Designing a minibinder for arsenate reductase

The target was arsenate reductase from Pricia antarctica: MSELATSTREIILFYNPNRDSAKQTLGYAKGEGFPVRDVDILKNGFTGIQLEELADLLQVKIEGLVNKNHPDYEEHYKNVDFDDNDWIKILRKNPELIREPIAIRGKKAMFVETPSDLSRL

The starting minibinder was: MSEEEREAEERVSDATLSIYMMVKRVARKAGLLGDRGYKRFLERLSRALAEGMERFERMPLEEKRRAARAAAEASRRIVRALRGLEAEIERRQ

Computed backbone of the complex, before any changes:
């Protein structure tokens, strides 16, 4: 990945600091001894190319990066036929809508549904 | 960061994204997404765009505004050429 930073030595964990999922995942990684670098997605916004690279790595369309359980999704975004460029602009402007946590090691990426998912990296 | 600087950065960001997305769109229609040569090209393109953005971010404001206009013009020409290629691919399918 040319623009999206990755590492083969550590897991890079993208997270929203306002959600408990990050604490659970970081706690699991520390307890298991996984090397983790955490990245606050609210402070470290993605570029459009980084979002494309992330979607490719996760094997989803850009819309697949959206947290469809976020209350703003149903109210503002669900009923509009946005294209990929629209979604990129939305996610750059509203990083709290990004589905997280996302864990990357080397060329492998996943959404972390449970903290133990990190063992598959 | 001033409003003028933010606007110039957005123009360059939009220009680079437009090129990147159109290249991928054309490659998808040409059946090249799995091709090793295309993958190397896309990696080189992404690196070149990132390096260009790093140089742009270090420019003084007046230079940034000139570069942003030039990037917008260049991206429109490139995207237009790629749309022409896309149309040719569609005619053959």
């Amino acid at each position: 990945m040319s623009e999206l930073a990755t590492s083969t030595r550590e897991i890079i964990l993208f997270y929203n600091p306002n959600r408990d999922s990050a604490k659970q995942t970081l706690g699991y990684a520390k307890g298991e001894g996984f090397p983790v670098r955490d990245v606050d997605i609210l402070k470290n916004g993605f570029t459009g190319i980084q979002l494309e690279e992330l979607a490719d790595l996760l094997q989803v369309k850009i819309e697949g990066l959206v947290n469809k359980n976020h209350p703003d999704y149903e109210e503002h975004y669900k009923n509009v036929d946005f294209d990929d460029n629209d979604w990129i602009k939305i996610l750059r402007k509203n990083p709290e809508l990004i589905r997280e946590p996302i864990a990357i090691r080397g060329k492998k990426a996943m959404f972390v549904e449970t903290p133990s998912d990190l063992s598959r990296l | 960061m001033s409003e003028e600087e933010r606007e110039a950065e957005e123009r360059v960001s939009d220009a680079t994204l437009s090129i990147y997305m159109m290249v991928k769109r054309v490659a998808r229609k040409a059946g090249l997404l799995g091709d090793r040569g295309y993958k190397r090209f896309l990696e080189r393109l992404s690196r070149a765009l990132a390096e260009g953005m790093e140089r742009f971010e270090r420019m003084p404001l007046e230079e940034k505004r000139r570069a942003a206009r030039a990037a917008a013009e260049a991206s429109r020409r490139i995207v237009r050429a790629l749309r022409g290629l896309e149309a040719e691919i569609e005619r053959r399918q």

All structures and binding effects here are computed estimates that only experiments could confirm.

Trial 1. With the swaps Y20Q and L49M applied to the starting binder, binding was predicted to be greatly reduced. Y20, in the binder's first helix, had packed against target I49 and E52, and binder L49, in the second helix, had met the same isoleucine. The variant could not be placed reliably on the target. Trading a ring for a polar amide may have weakened this hydrophobic cover, and the starting sequence remained the working design.

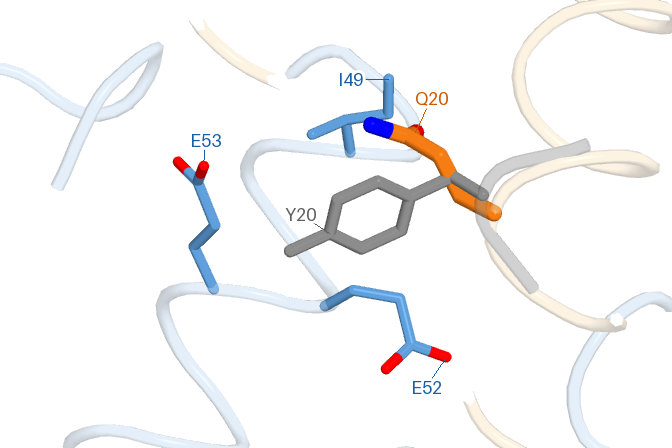
Y20Q laid onto the earlier pose near target I49, E52 and E53, with the old side chain gray, the new one orange and target residues blue. These views use one predicted model apiece and draw its polar contacts as dashes; the description keeps to bonds found in a majority of the models.

Trial 2. The E43N, A50V variant was expected to bind less tightly than the working design. In the binder's second helix, E43 had made a backbone hydrogen bond with target S2, while A50 had grazed target E3. One swap removed a charge and the other added branched bulk, but the resulting pose was too uncertain to show which mattered. Neither was kept.

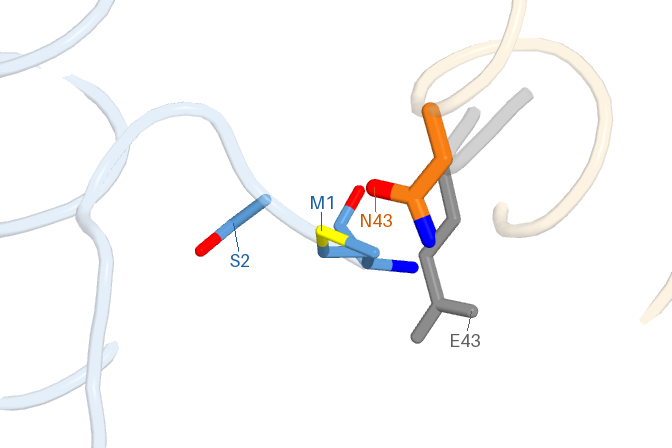
E43N beside target M1 and S2.

Trial 3. Y20F, K24A and L49Q together yielded a much looser binder in the prediction. K24, in the binder's first helix, had formed salt bridges with target E52 and D56, which alanine cannot do. Phenylalanine kept the ring at position 20, but glutamine replaced a hydrophobic partner of target I49 with a polar one. No dependable pose emerged, and the swaps were dropped.

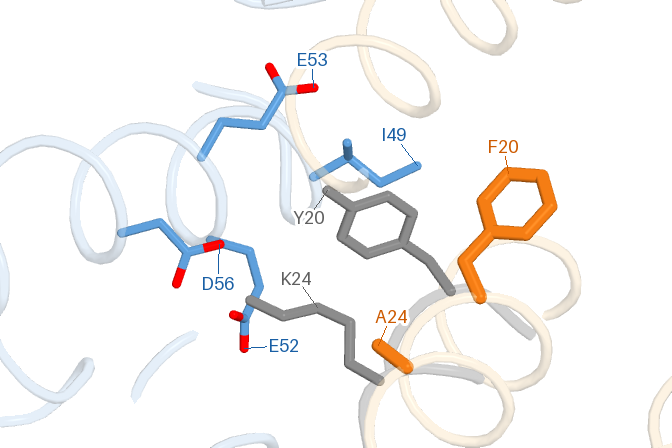
Y20F and K24A laid onto the earlier pose near target I49, E52, E53 and D56.

Trial 4. The S13V, M21W, R47K variant was predicted to bind worse. In the binder's first helix, S13 had hydrogen-bonded to target R92 and M21 had lain against target E52 and I88; binder R47, in the second helix, had only brushed target S2. Valine lacks a hydroxyl and tryptophan may have been too bulky, though the model could not settle on a binding position. All three were discarded.

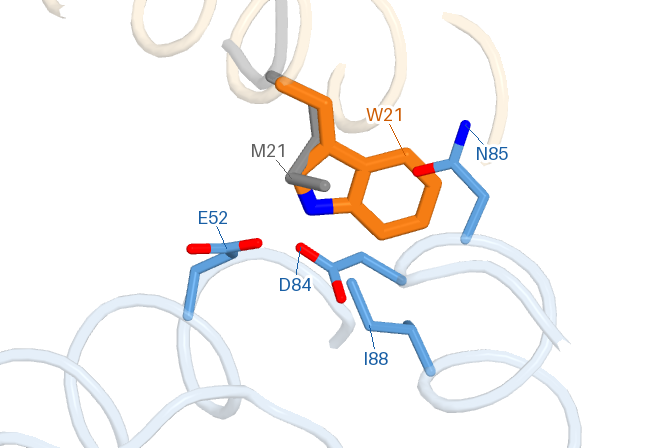
M21W laid onto the earlier pose near target E52, D84, N85 and I88.

Trial 5. With Y20S, E43D and R47E, the modelled association seemed to deteriorate sharply. Serine is too small to replace the binder's tyrosine across target I49 and E52. The other swaps shortened one side chain and reversed another's charge near target S2. The pose was unreliable, so lost packing was only one possible cause, and the working design stood.

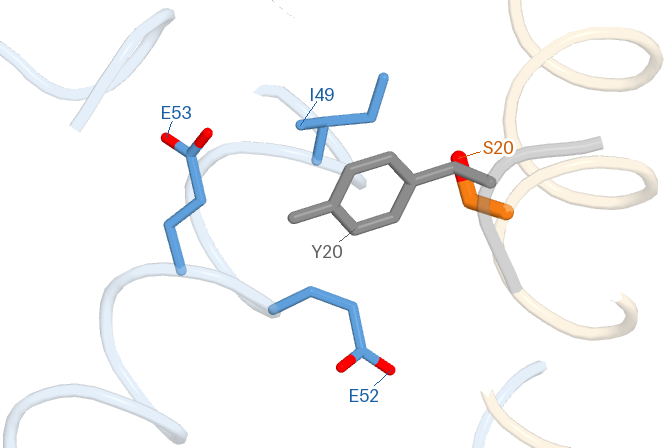
Y20S laid onto the earlier pose near target I49, E52 and E53.

Trial 6. With S13T and A50G applied, predicted binding was greatly reduced. Threonine retained the kind of hydroxyl that binder S13 had offered target R92, and A50 had hardly reached target E3, so the old contacts explained little. Glycine and threonine both favor helices less than alanine does, and the glycine may have loosened the second helix. The variant had no trustworthy pose and was set aside.

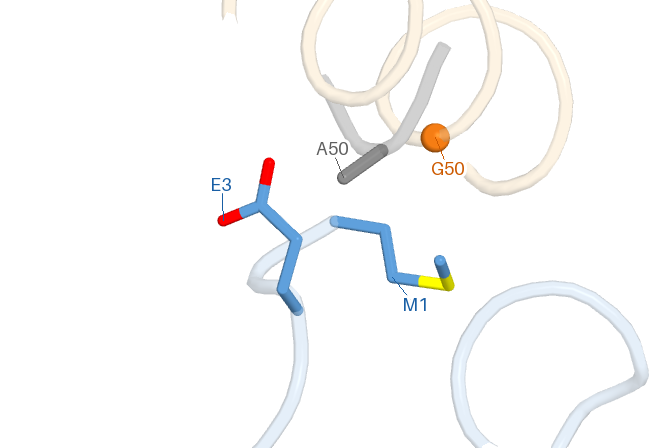
A50G beside target M1 and E3.

Trial 7. The L17Q, E43K, S46R variant was expected to bind less tightly than the working design. L17, in the binder's first helix, had rested on target G48, I49 and I88, a nonpolar patch that probably suits glutamine poorly. In the second helix, a long arginine replaced the small S46, which had hydrogen-bonded to target E53, and position 43 reversed its charge. The placement was uncertain, and nothing was carried forward.

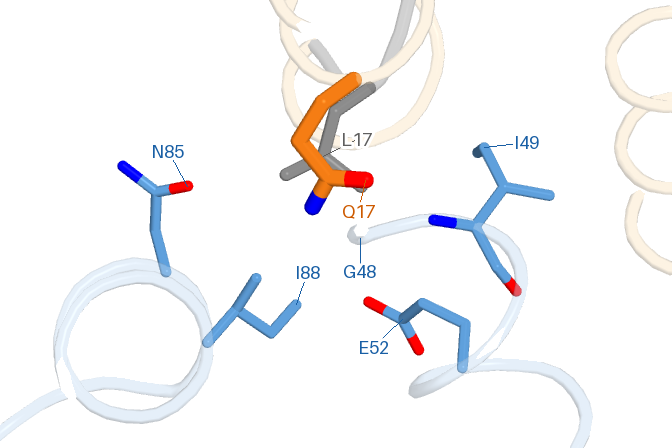
L17Q near target G48, I49, E52, N85 and I88.

Trial 8. L17V and E43M gave what was computed to be a far looser binder. Valine is hydrophobic but shorter than leucine, and may have failed to span target G48, I49 and I88. Methionine removed the binder's charge near target S2. With no secure pose to separate these effects, both swaps were dropped.

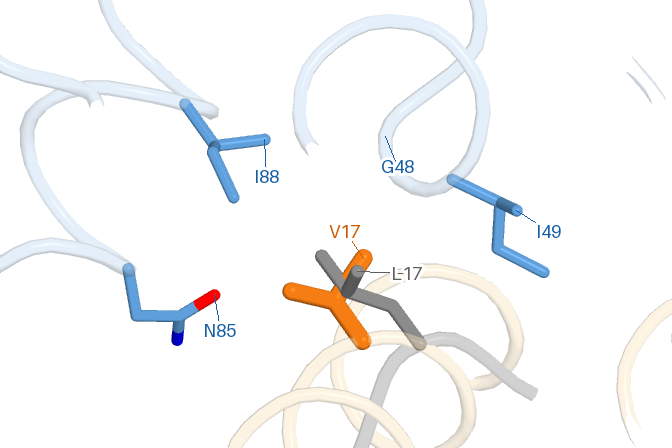
L17V near target G48, I49, N85 and I88.

Trial 9. The T16F, L17Y variant was computed to bind worse. Binder T16 had only skimmed target I49, next to the patch covered by L17. Two adjacent rings in the first helix may have crowded this surface, or the tyrosine hydroxyl may have lacked a partner. The model gave no firm arrangement, and the working design was unchanged.

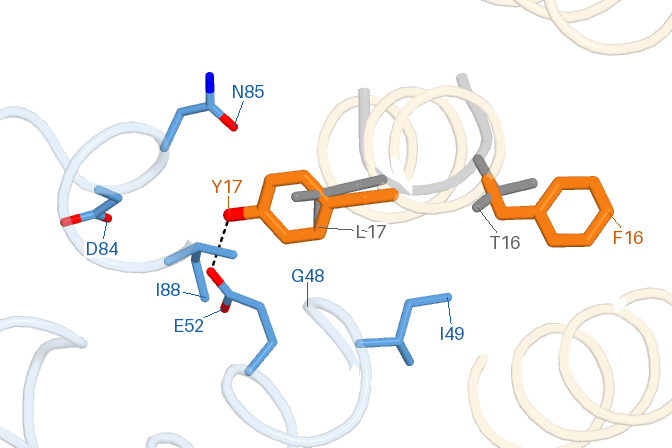
L17Y and T16F near target G48, I49, E52, D84, N85 and I88.

Trial 10. With Y20P and M21V, the predicted association deteriorated severely. These binder positions had together covered target I49, E52 and I88. Both side chains became smaller, and proline, which lacks a backbone NH, may also have bent the first helix. No convincing pose was found, and the pair was rejected.

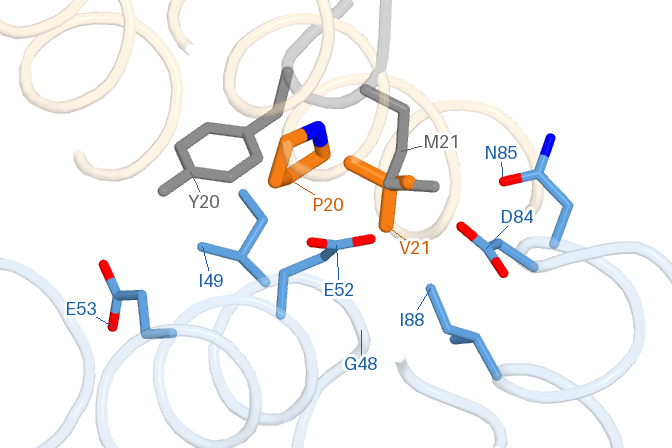
M21V and Y20P laid onto the earlier pose near target G48, I49, E52, E53, D84, N85 and I88.

Trial 11. With T16S and M53Q applied, predicted binding was enhanced. Binder S16 grazed target I49 just as threonine had, and position 53, in the second helix, made no lasting target contact as either residue. The contacts did not explain the gain. Both swaps entered the working design.

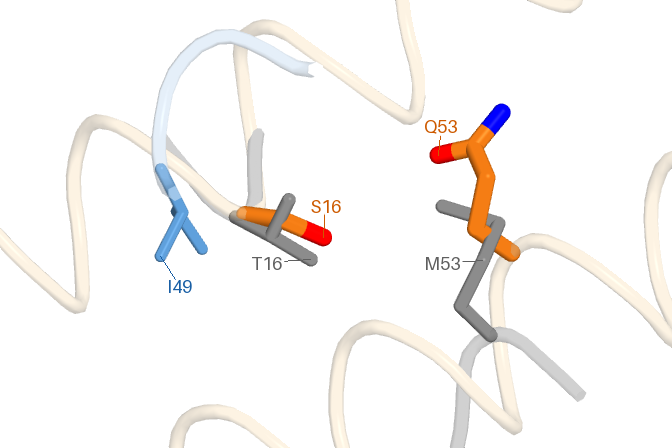
T16S beside target I49.

Trial 12. The S13A, E51A variant was expected to bind more tightly than the new working design. By now binder S13 only brushed target R92, and alanine did the same, while position 51 in the second helix had no steady partner on the target. Alanine favors helices, so the gain may have come from a firmer binder. Both swaps were kept.

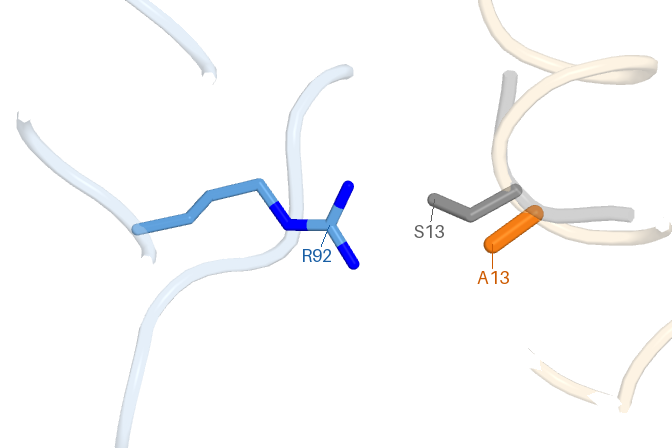
S13A beside target R92.

Trial 13. D14Q, E43D and R47K yielded a much looser binder, according to the model. D14, in the binder's first helix, had lain just within reach of target R92, and glutamine removed a charge complementary to that arginine. Binder E43 had lightly touched target M1 and S2, and R47 had packed against M1. Even their conservative replacements could have mattered, since the pose was unresolved. None was kept.

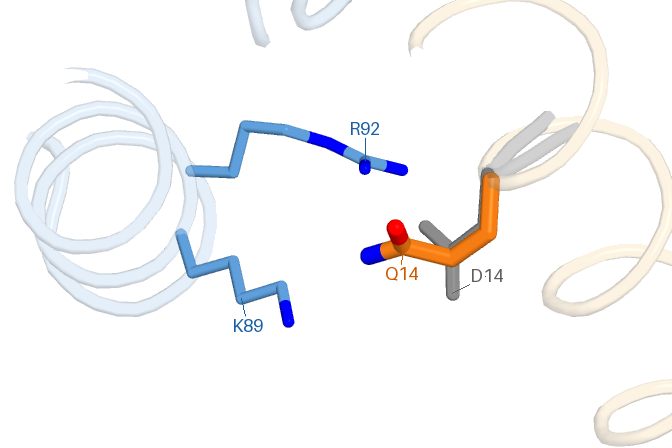
D14Q laid onto the earlier pose near target K89 and R92.

Trial 14. The K39R, A50N variant was predicted to bind better. Binder A50 had come to rest against target E3, whereas N50 packed against target T47 and hydrogen-bonded to it, as an amide readily can with threonine. Binder E10, in the first helix, also gained a salt bridge with target K93. Position 39, in the second helix, made no steady contact before or after. N50 offered the more direct explanation, though it was not tested alone, and both swaps were adopted.

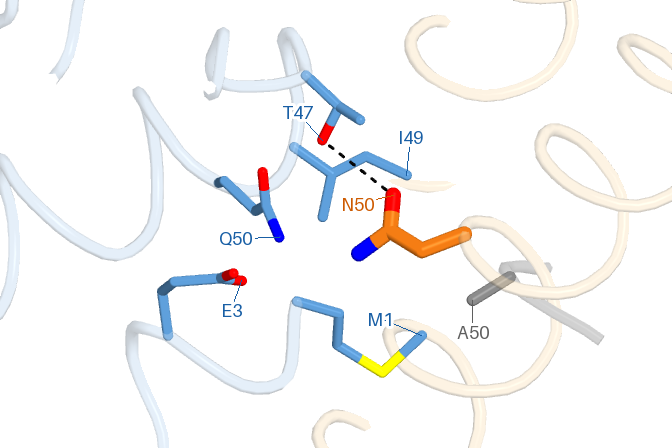
A50N near target M1, E3, T47, I49 and Q50.

Trial 15. With L17F, G34E and A81P, the modelled association seemed to improve. Binder F17 covered target G48, I49 and I88 as leucine had, and its flat ring may have fitted more fully over the surface left open by the glycine. Binder E10 added a salt bridge with target R92. The loop position 34 and third-helix position 81 had no stable target contacts, but could have acted through the fold. All three joined the working design.

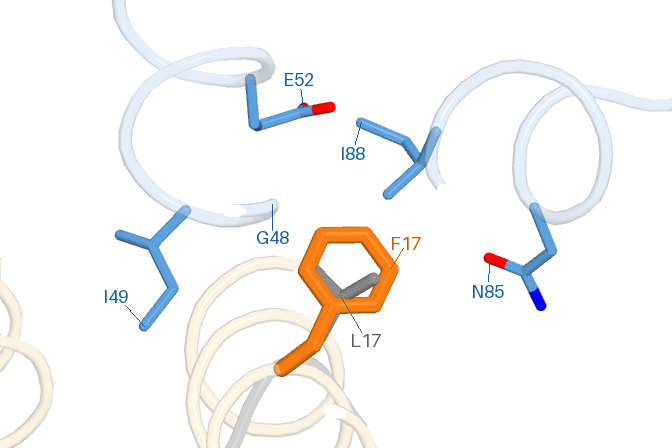
L17F near target G48, I49, E52, N85 and I88.

Trial 16. With E10P, S16Y and Y20K applied, binding was predicted to fall steeply. Proline could not reproduce binder E10's salt bridges with target R92 and K93. Tyrosine added bulk at position 16 beside target I49, while lysine replaced the ring that had covered I49 and E52. Any of these could have contributed, and no credible pose remained. The swaps were discarded.

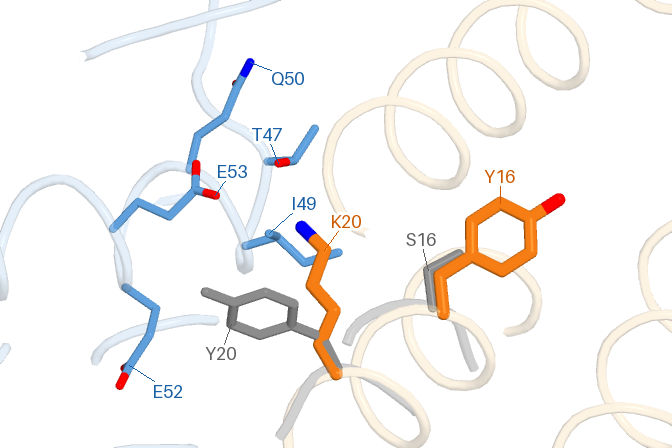
Y20K and S16Y laid onto the earlier pose near target T47, I49, Q50, E52 and E53.

Trial 17. The S16T, F17H variant was expected to bind less tightly than the working design. Binder T16 grazed target I49 as serine had. H17 still met target G48 and I88, and now packed against and hydrogen-bonded to E52, but it no longer covered I49. Binder M21 also lost its packing on target E52. The new polar contact apparently did not repay the lost packing, and neither swap was kept.

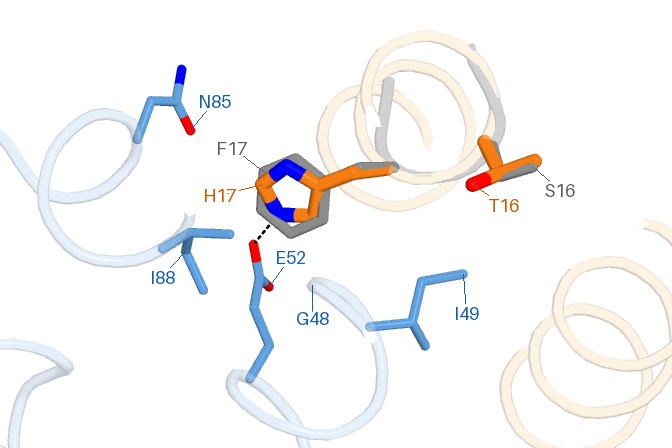
F17H and S16T near target G48, I49, E52, N85 and I88.

Trial 18. F17L and N50S yielded a far looser binder in the prediction. Binder L17 reached the same target residues as phenylalanine, G48, I49 and I88. The shorter S50, however, lost both the hydrogen bond and the packing with target T47, and binder E10 lost its salt bridge with target R92. This suggested that asparagine's reach mattered, although the two swaps could not be separated. The working design was retained.

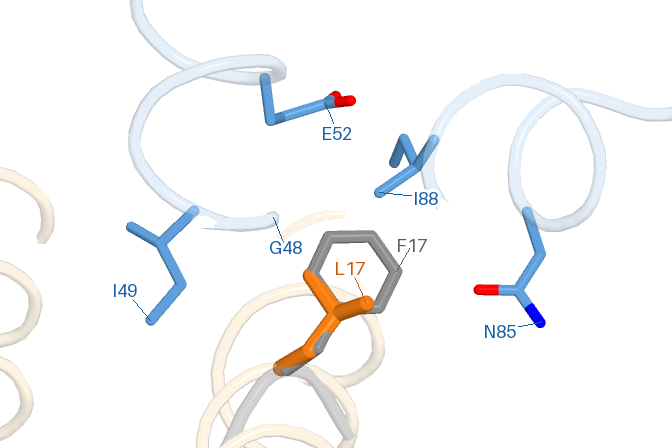
F17L near target G48, I49, E52, N85 and I88.

The best design was the one reached in trial 15, carrying S13A, T16S, L17F, G34E, K39R, A50N, E51A, M53Q and A81P. It had a confidently modelled interface and was predicted to bind far better than the start.

Its sequence was: MSEEEREAEERVADASFSIYMMVKRVARKAGLLEDRGYRRFLERLSRALNAGQERFERMPLEEKRRAARAAAEASRRIVRPLRGLEAEIERRQ

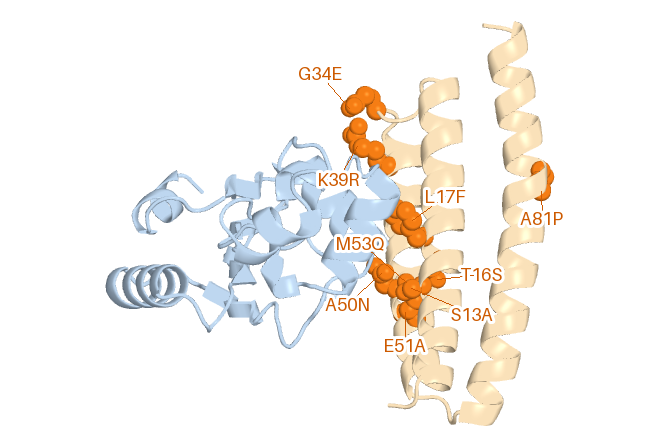
The whole final complex, with the target pale blue, the binder pale orange and side chains that differ from the start as orange spheres.

For this target, the predictions favored a nonpolar center flanked by polar and charged pairs. At the center, binder F17 covered target G48, I49 and I88, binder Y20 and L49 enclosed target I49, and binder Y20 and M21 lay against target E52. Around it, acidic binder residues met target bases: E10 with R92 and K93, D14 with R92, and E43 with K107. Basic binder K24 paired with target E52 and D56. The neutral polar binder residues S46 and N50 hydrogen-bonded to target E53 and T47, respectively, while small side chains suited binder positions 13 and 16, beside target R92 and I49.

The predictions disfavored variants that replaced binder Y20, put shorter or more polar residues at 17, added bulk at 16, removed the charges at 10, 14 or 24, altered E43, or introduced proline or glycine into the contacting helices. Every trial combined swaps, so these preferences remain inferences about individual positions.